Designing a minibinder for UDP-glucose 4-epimerase

The target is UDP-glucose 4-epimerase from Bacillales: MEKLVATEKAIEVIELLKAKHGNLVFEQSSGCCDGTVPICFTKDGHYISSQLVLLGEIADVPYYIDKHQSEYLKHMQVLVDVMEGQGASFSLESAEGYAFLMKSKIMK

The starting binder is: SRLEELAERAKDSREAKRMLSKVSRLLAESEKYKPLYIELQRRYMELRRRGKSDKEILREIMRIIIEKADEEFIREVERALQ

Folding the sequences together gives this model.
Amino acid sequence: MEKLVATEKAIEVIELLKAKHGNLVFEQSSGCCDGTVPICFTKDGHYISSQLVLLGEIADVPYYIDKHQSEYLKHMQVLVDVMEGQGASFSLESAEGYAFLMKSKIMK
Amino acid sequence: SRLEELAERAKDSREAKRMLSKVSRLLAESEKYKPLYIELQRRYMELRRRGKSDKEILREIMRIIIEKADEEFIREVERALQ
Repeated sequence: MEKLVATEKAIEVIELLKAKHGNLVFEQSSGCCDGTVPICFTKDGHYISSQLVLLGEIADVPYYIDKHQSEYLKHMQVLVDVMEGQGASFSLESAEGYAFLMKSKIMK
Repeated sequence: SRLEELAERAKDSREAKRMLSKVSRLLAESEKYKPLYIELQRRYMELRRRGKSDKEILREIMRIIIEKADEEFIREVERALQ
């Protein structure tokens, strides 16, 4: 079972964003109250904090999470999906009318 | 400023998120303000990491836009938020 996977639609949106913006990076949001979502940045100019851990890649785009989130998700598979609609503020897919989603489930 | 007044009108998290979404869309579509959009993405993530509310985040984002964007863009944001 792969640690990090993405739906076909999520990959399609990622490819659209790569075509428009160049190299990308994901950073999973942190915080207590609003749920956890992937935030998509252009890789150029984006600083990767020492508190972040590489979880894996989707469509050749690296996906980082906070080291405490990494411990919490230690035994979980992470699935990146996408829906049409209002996405996270300041995430690249939002301007295209999409919202990336993160789902997790226990790995066997 | 008028932009700061509009930001203060957000009554709850849902309204603040709506305003943040409109502002981020305008910035993401601007070739002139790509560097500012990237800066604001970082600031947004930092404030979320610190546990700031959506209204607190909106307030800070607007302050940065007022500081760094030209008057024409600021008026465009104001129109979008009305």

All structures and binding outcomes here are computed predictions rather than measurements.

Problem: Could the binder mutation D54->P weaken the interaction with the target?

Solution: Unlikely; predicted binding stays similar. Proline removes a negative charge in the binder's helix 4 that sits near the target's D34, but makes no lasting contact itself. The starting sequence remains the working design.

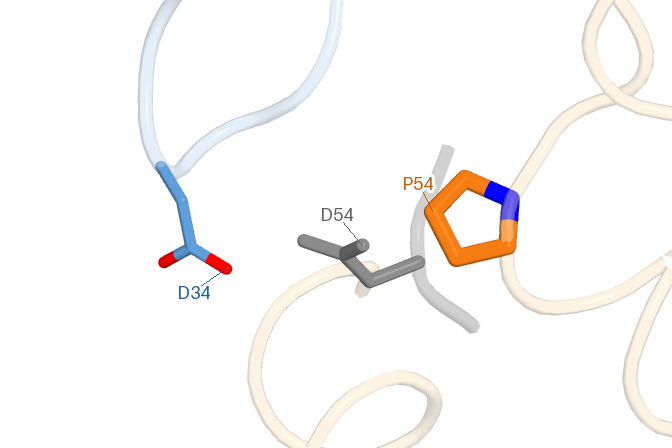
D54->P near target D34, with the old side chain gray, the new one orange and the target blue. Dashes in these pictures mark polar contacts in a single prediction; some don't hold up in repeat predictions, and the text doesn't count them.

Problem: Good or bad for binding: S21->D with M45->I?

Solution: Good, by prediction. In helix 2, position 21 trades contact with target Q86 for a hydrogen bond to target S89, whose hydroxyl suits a carboxylate. In helix 3, the shorter I45 keeps methionine's contacts with target E27 and F41 but loses S29 and I39. Neither mutation is tested alone, and both enter the working design.

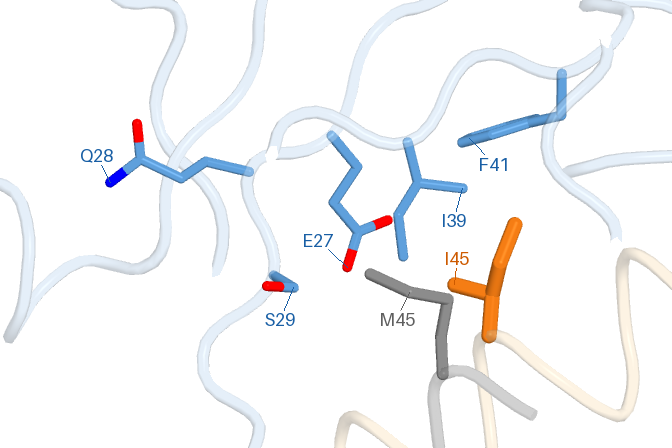
M45->I beside target E27, S29, I39 and F41.

Problem: Does S24->Q leave binding intact?

Solution: No, it severely impairs predicted binding. Like serine, glutamine rests against target F90 from helix 2, and it adds hydrogen bonds to the backbone of target F90 and S91. The binder's I61 loses F90, though, so the longer side chain may disturb the packing around that ring. S24 stays.

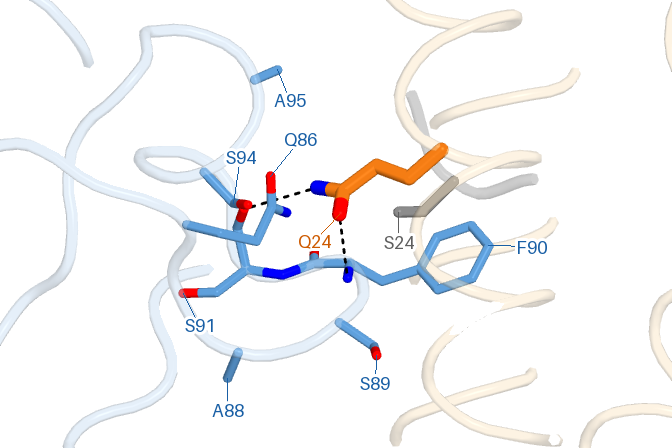
S24->Q beside target S89, F90 and S91.

Problem: Could Y37->W weaken the interaction?

Solution: Unlikely; it is predicted to strengthen it greatly. Tyrosine at this helix 3 position touches only target F90, while tryptophan spans F90, S91 and L92. Its broader ring probably covers this largely hydrophobic patch better. Hydrogen bonds also appear from binder S24, Q41 and E46 to target S89, C40 and Y47, respectively. W37 joins the working design.

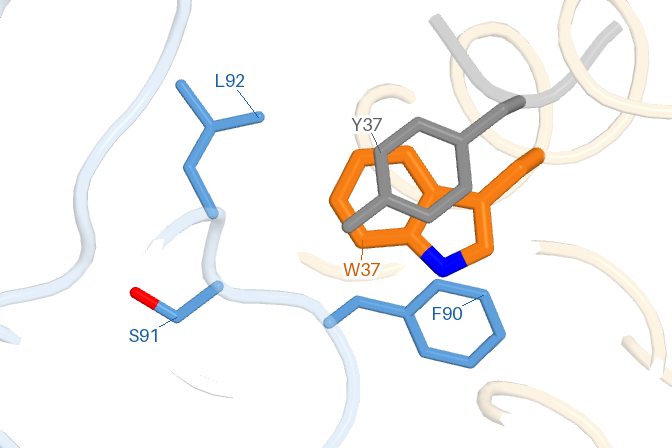
Y37->W beside target F90, S91 and L92.

Problem: Good or bad for binding: W37->Y, I65->V and L81->V?

Solution: Very bad, by prediction. Returning to tyrosine gives up target S91, and the hydrogen bonds from binder S24 and E46 disappear. Binder positions 65 and 81 make no stable target contact before or after. The smaller ring is a plausible cause, though the valines could affect the fold. The mutant is dropped.

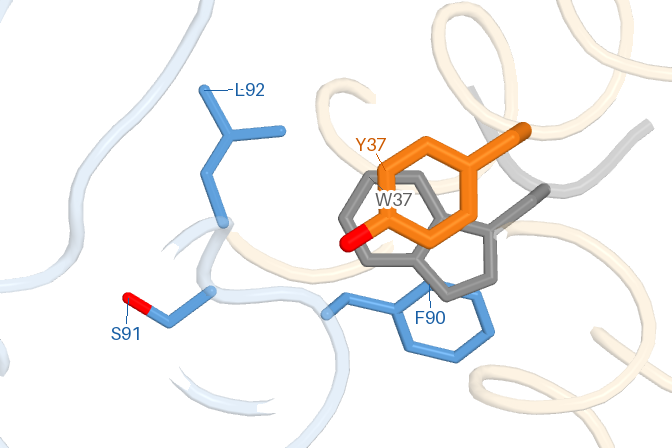
W37->Y beside target F90, S91 and L92.

Problem: Does combining S13->F, R14->Y and W37->L leave binding intact?

Solution: No, modelled binding falls sharply. Leucine keeps target F90 but loses S91 and L92, suggesting that hydrophobicity without breadth is insufficient. In helix 2, S13 only grazes target C33, and neither new aromatic residue finds a lasting partner. None of the mutations is kept.

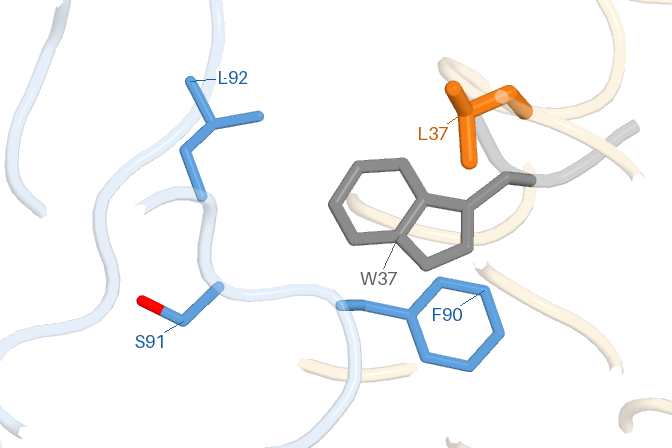
W37->L beside target F90, S91 and L92.

Problem: Could S13->E, K17->R and R48->M weaken the interaction?

Solution: Yes, they are predicted to weaken it greatly. In helix 3, R48 forms a salt bridge with target D34, whereas neutral methionine contacts target E27, S29, S30 and I39. Binder R17 loses lysine's hydrogen bond to the target G87 backbone, and binder E13 has no stable partner. Either lost polar contact could matter. The working design stands.

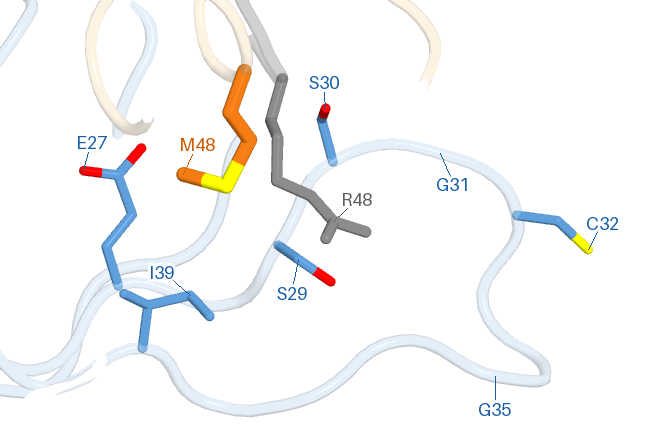
R48->M beside target E27, S29, S30 and I39.

Problem: Good or bad for binding: R25->Q, Q41->L and I61->F?

Solution: Very bad in the prediction, which cannot place this mutant reliably, so its contacts are unknown. In the working design, R25 hydrogen-bonds to target Q86, I61 brushes target F90, and Q41 in helix 3 bonds to the backbone of target C40 and F90. Leucine's side chain cannot make those bonds, which is one possible explanation. All three mutations are discarded.

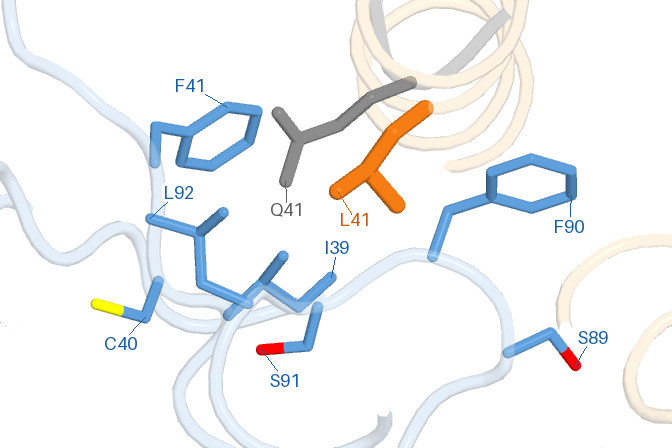
Q41->L, laid onto the working design's pose, beside target C40, F41 and F90.

Problem: Does S24->D leave binding intact?

Solution: No, it impairs predicted binding. Aspartate still lies against target F90, but its hydrogen bond goes to the backbone of F90 instead of S89. Binder W37 loses target S91 and binder Q41 loses its bond to target C40, suggesting an unfavorable shift in the fit. The working design keeps serine.

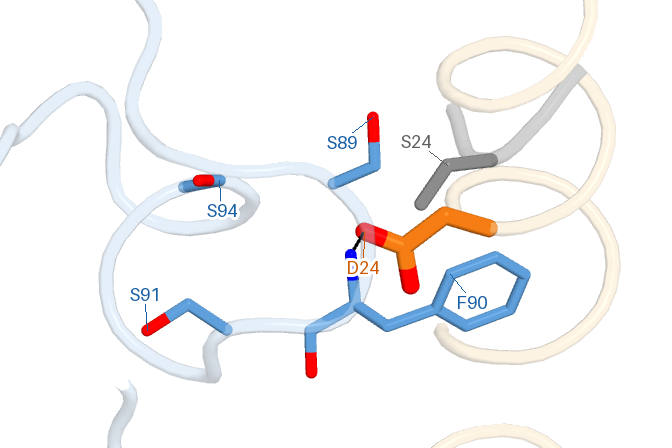
S24->D beside target S89, F90, S91 and S94.

Problem: Could I57->K weaken the interaction?

Solution: Yes, weaker binding is predicted. Isoleucine in helix 4 has no lasting target contact, while lysine forms a salt bridge with target D34. However, binder S24, Q41 and R42 lose contacts with target S89, F41 and Y47, respectively, which may outweigh the new charge pair. The mutant is set aside.

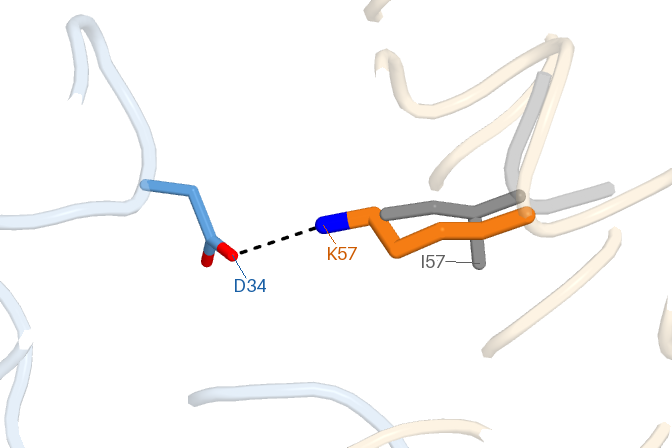
I57->K near target D34.

Problem: Good or bad for binding: Y33->S?

Solution: Very bad, by prediction. Neither residue at this binder loop position holds onto the target. Elsewhere, contacts with target Y47 and E27 are lost, but the local contacts do not explain why. Y33 stays.

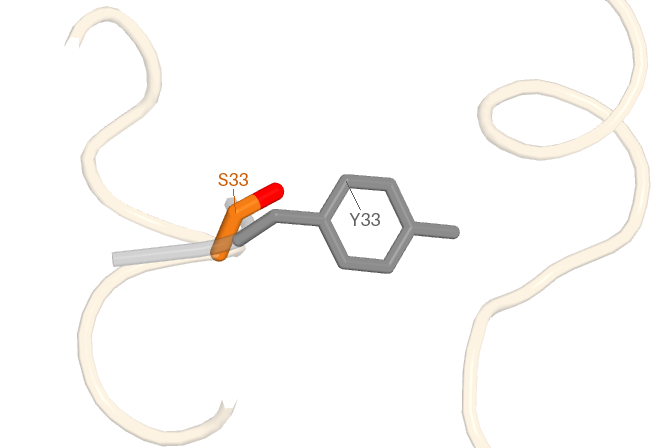
Y33->S, with no target residue close enough to draw.

Problem: Does combining S24->D, I38->F and I57->K leave binding intact?

Solution: Yes, and it improves predicted binding. D24 replaces serine's bond to target S89 with bonds to the target's F90 backbone and S94. Where neither isoleucine has a stable partner, F38 in helix 3 lies against target L92 and K57 pairs with target D34. Binder A28 also meets target A95.

S24->D and I57->K each lower predicted binding alone, so context seems to matter. I38->F is never tested alone and cannot take sole credit. All three enter the working design.

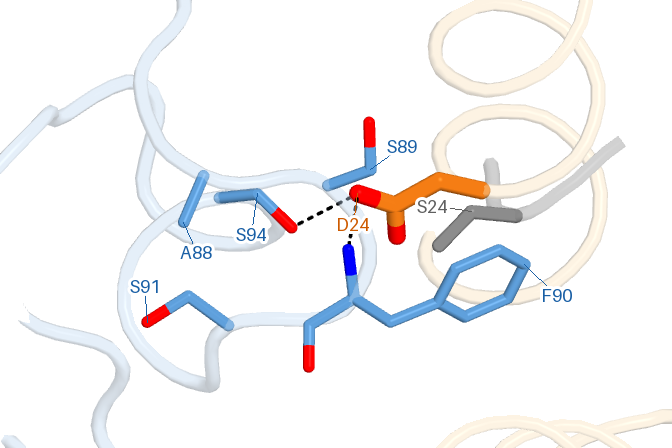
S24->D beside target A88, S89, F90, S91 and S94.

Problem: Could D54->R weaken the interaction?

Solution: Unlikely; binding is expected to stay similar. Arginine keeps the contact with target C33, adds a bond to its backbone, and turns a like-charge pairing with target D34 into a salt bridge. These attractive contacts do not explain the lack of gain. D54 stays.

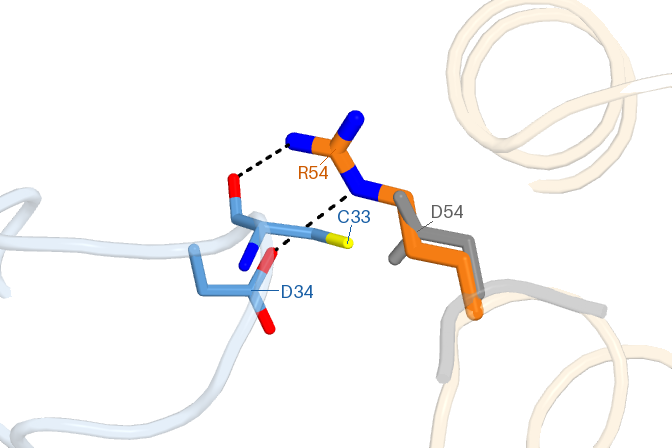
D54->R beside target C33 and D34.

Problem: Good or bad for binding: D21->S with F38->I?

Solution: Very bad, as modelled. Serine keeps the hydrogen bond to target S89 but loses Q86, while isoleucine leaves target L92 and only skims H46. Contacts with target G87, S94 and A95 also vanish. Binder D21, F38 or both probably help seat the helices along this stretch, and both are retained.

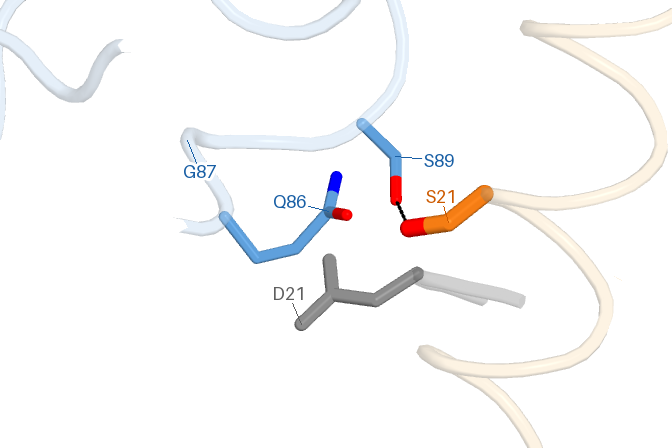
D21->S beside target Q86, G87 and S89.

Problem: Does Q41->M with D54->F leave binding intact?

Solution: No, it impairs computed binding. Methionine nestles against target F41, F90 and L92 but forfeits glutamine's hydrogen bonds to C40, F90 and H46. Binder F54 keeps target C33 and touches D34 without aspartate's charge. Since other substitutions at 54 change little, losing Q41 is the likelier cause. Neither mutation is kept.

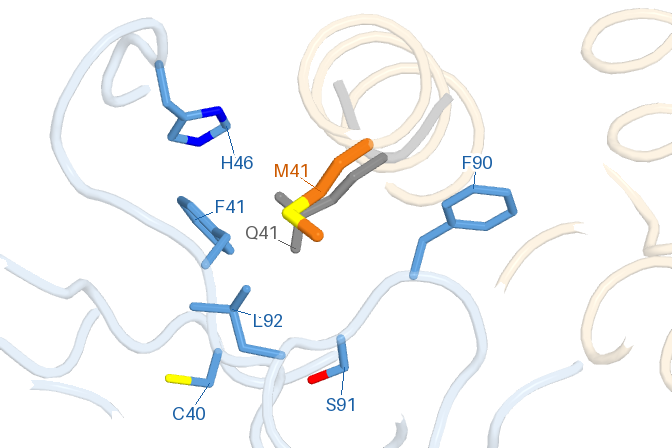
Q41->M beside target C40, F41, H46, F90 and L92.

Problem: Could Y33->S, P35->S and D54->R weaken the interaction?

Solution: Unlikely; predicted binding is about the same. R54 again forms a salt bridge with target D34, while binder positions 33 and 35 have no lasting target contact before or after. Y33->S is tolerated here despite its earlier cost, a difference the contacts leave unexplained. The working design is unchanged.

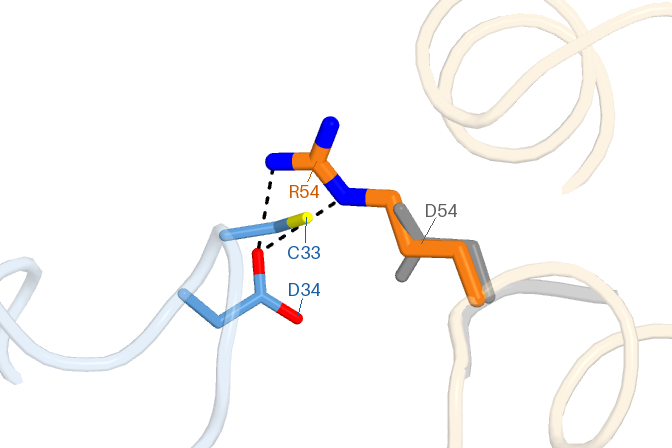
D54->R beside target C33 and D34.

Problem: Good or bad for binding: W37->Y with L81->V?

Solution: Very bad, by prediction. Tyrosine keeps target F90 but loses S91 and L92. Binder D24, A28 and F38 also lose target S94, A95 and L92, respectively. Position 81 in helix 5 has no stable target contact either way, so the smaller ring is again the likely, though unisolated, cause. The mutant is dropped.

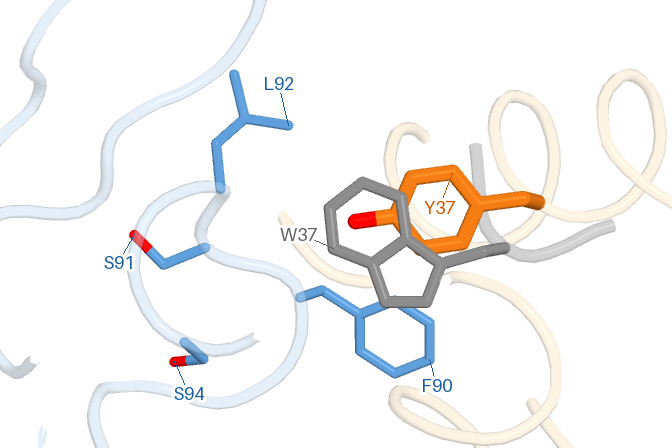
W37->Y beside target F90, S91, L92 and S94.

The best design carries S21->D, S24->D, Y37->W, I38->F, M45->I and I57->K. It has a confidently modelled interface and is predicted to bind far better than the start: SRLEELAERAKDSREAKRMLDKVDRLLAESEKYKPLWFELQRRYIELRRRGKSDKEKLREIMRIIIEKADEEFIREVERALQ

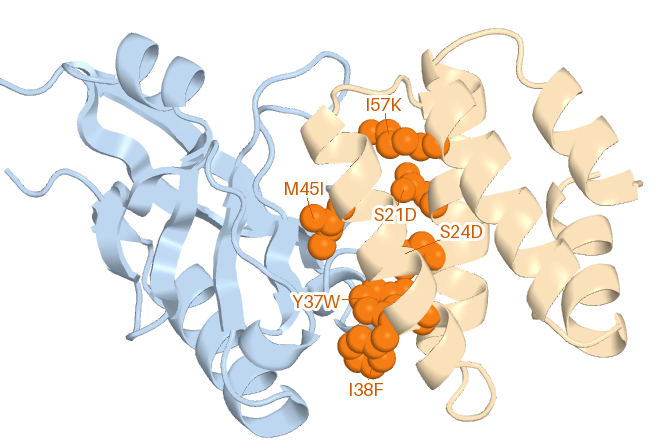
The final complex, with the target pale blue, the binder pale orange and the changed side chains as orange spheres.

The predictions favor a binder that wraps the target's F90 and neighboring L92. Tryptophan at binder position 37 has the clearest support, with L40, Y44 and I61 also surrounding target F90, and F38 meeting target L92. Beside this hydrophobic core, the favored design has glutamine at 41 to bond with the target backbone, aspartates at 21 and 24 to reach target serines, and lysine at 17 for the backbone of target G87. Its hydrophobic I45 covers target I39 and F41, while its positive R48 and K57 pair with target D34. Most of these choices are supported only in combination.

The predictions argue against smaller side chains at binder position 37, glutamine at 24, and mutants that make 41 or 48 nonpolar. They also advise care with binder Y33, despite its lack of direct contact. An added hydrogen bond or salt bridge is no guarantee of better predicted binding, especially when neighboring contacts are lost along the way.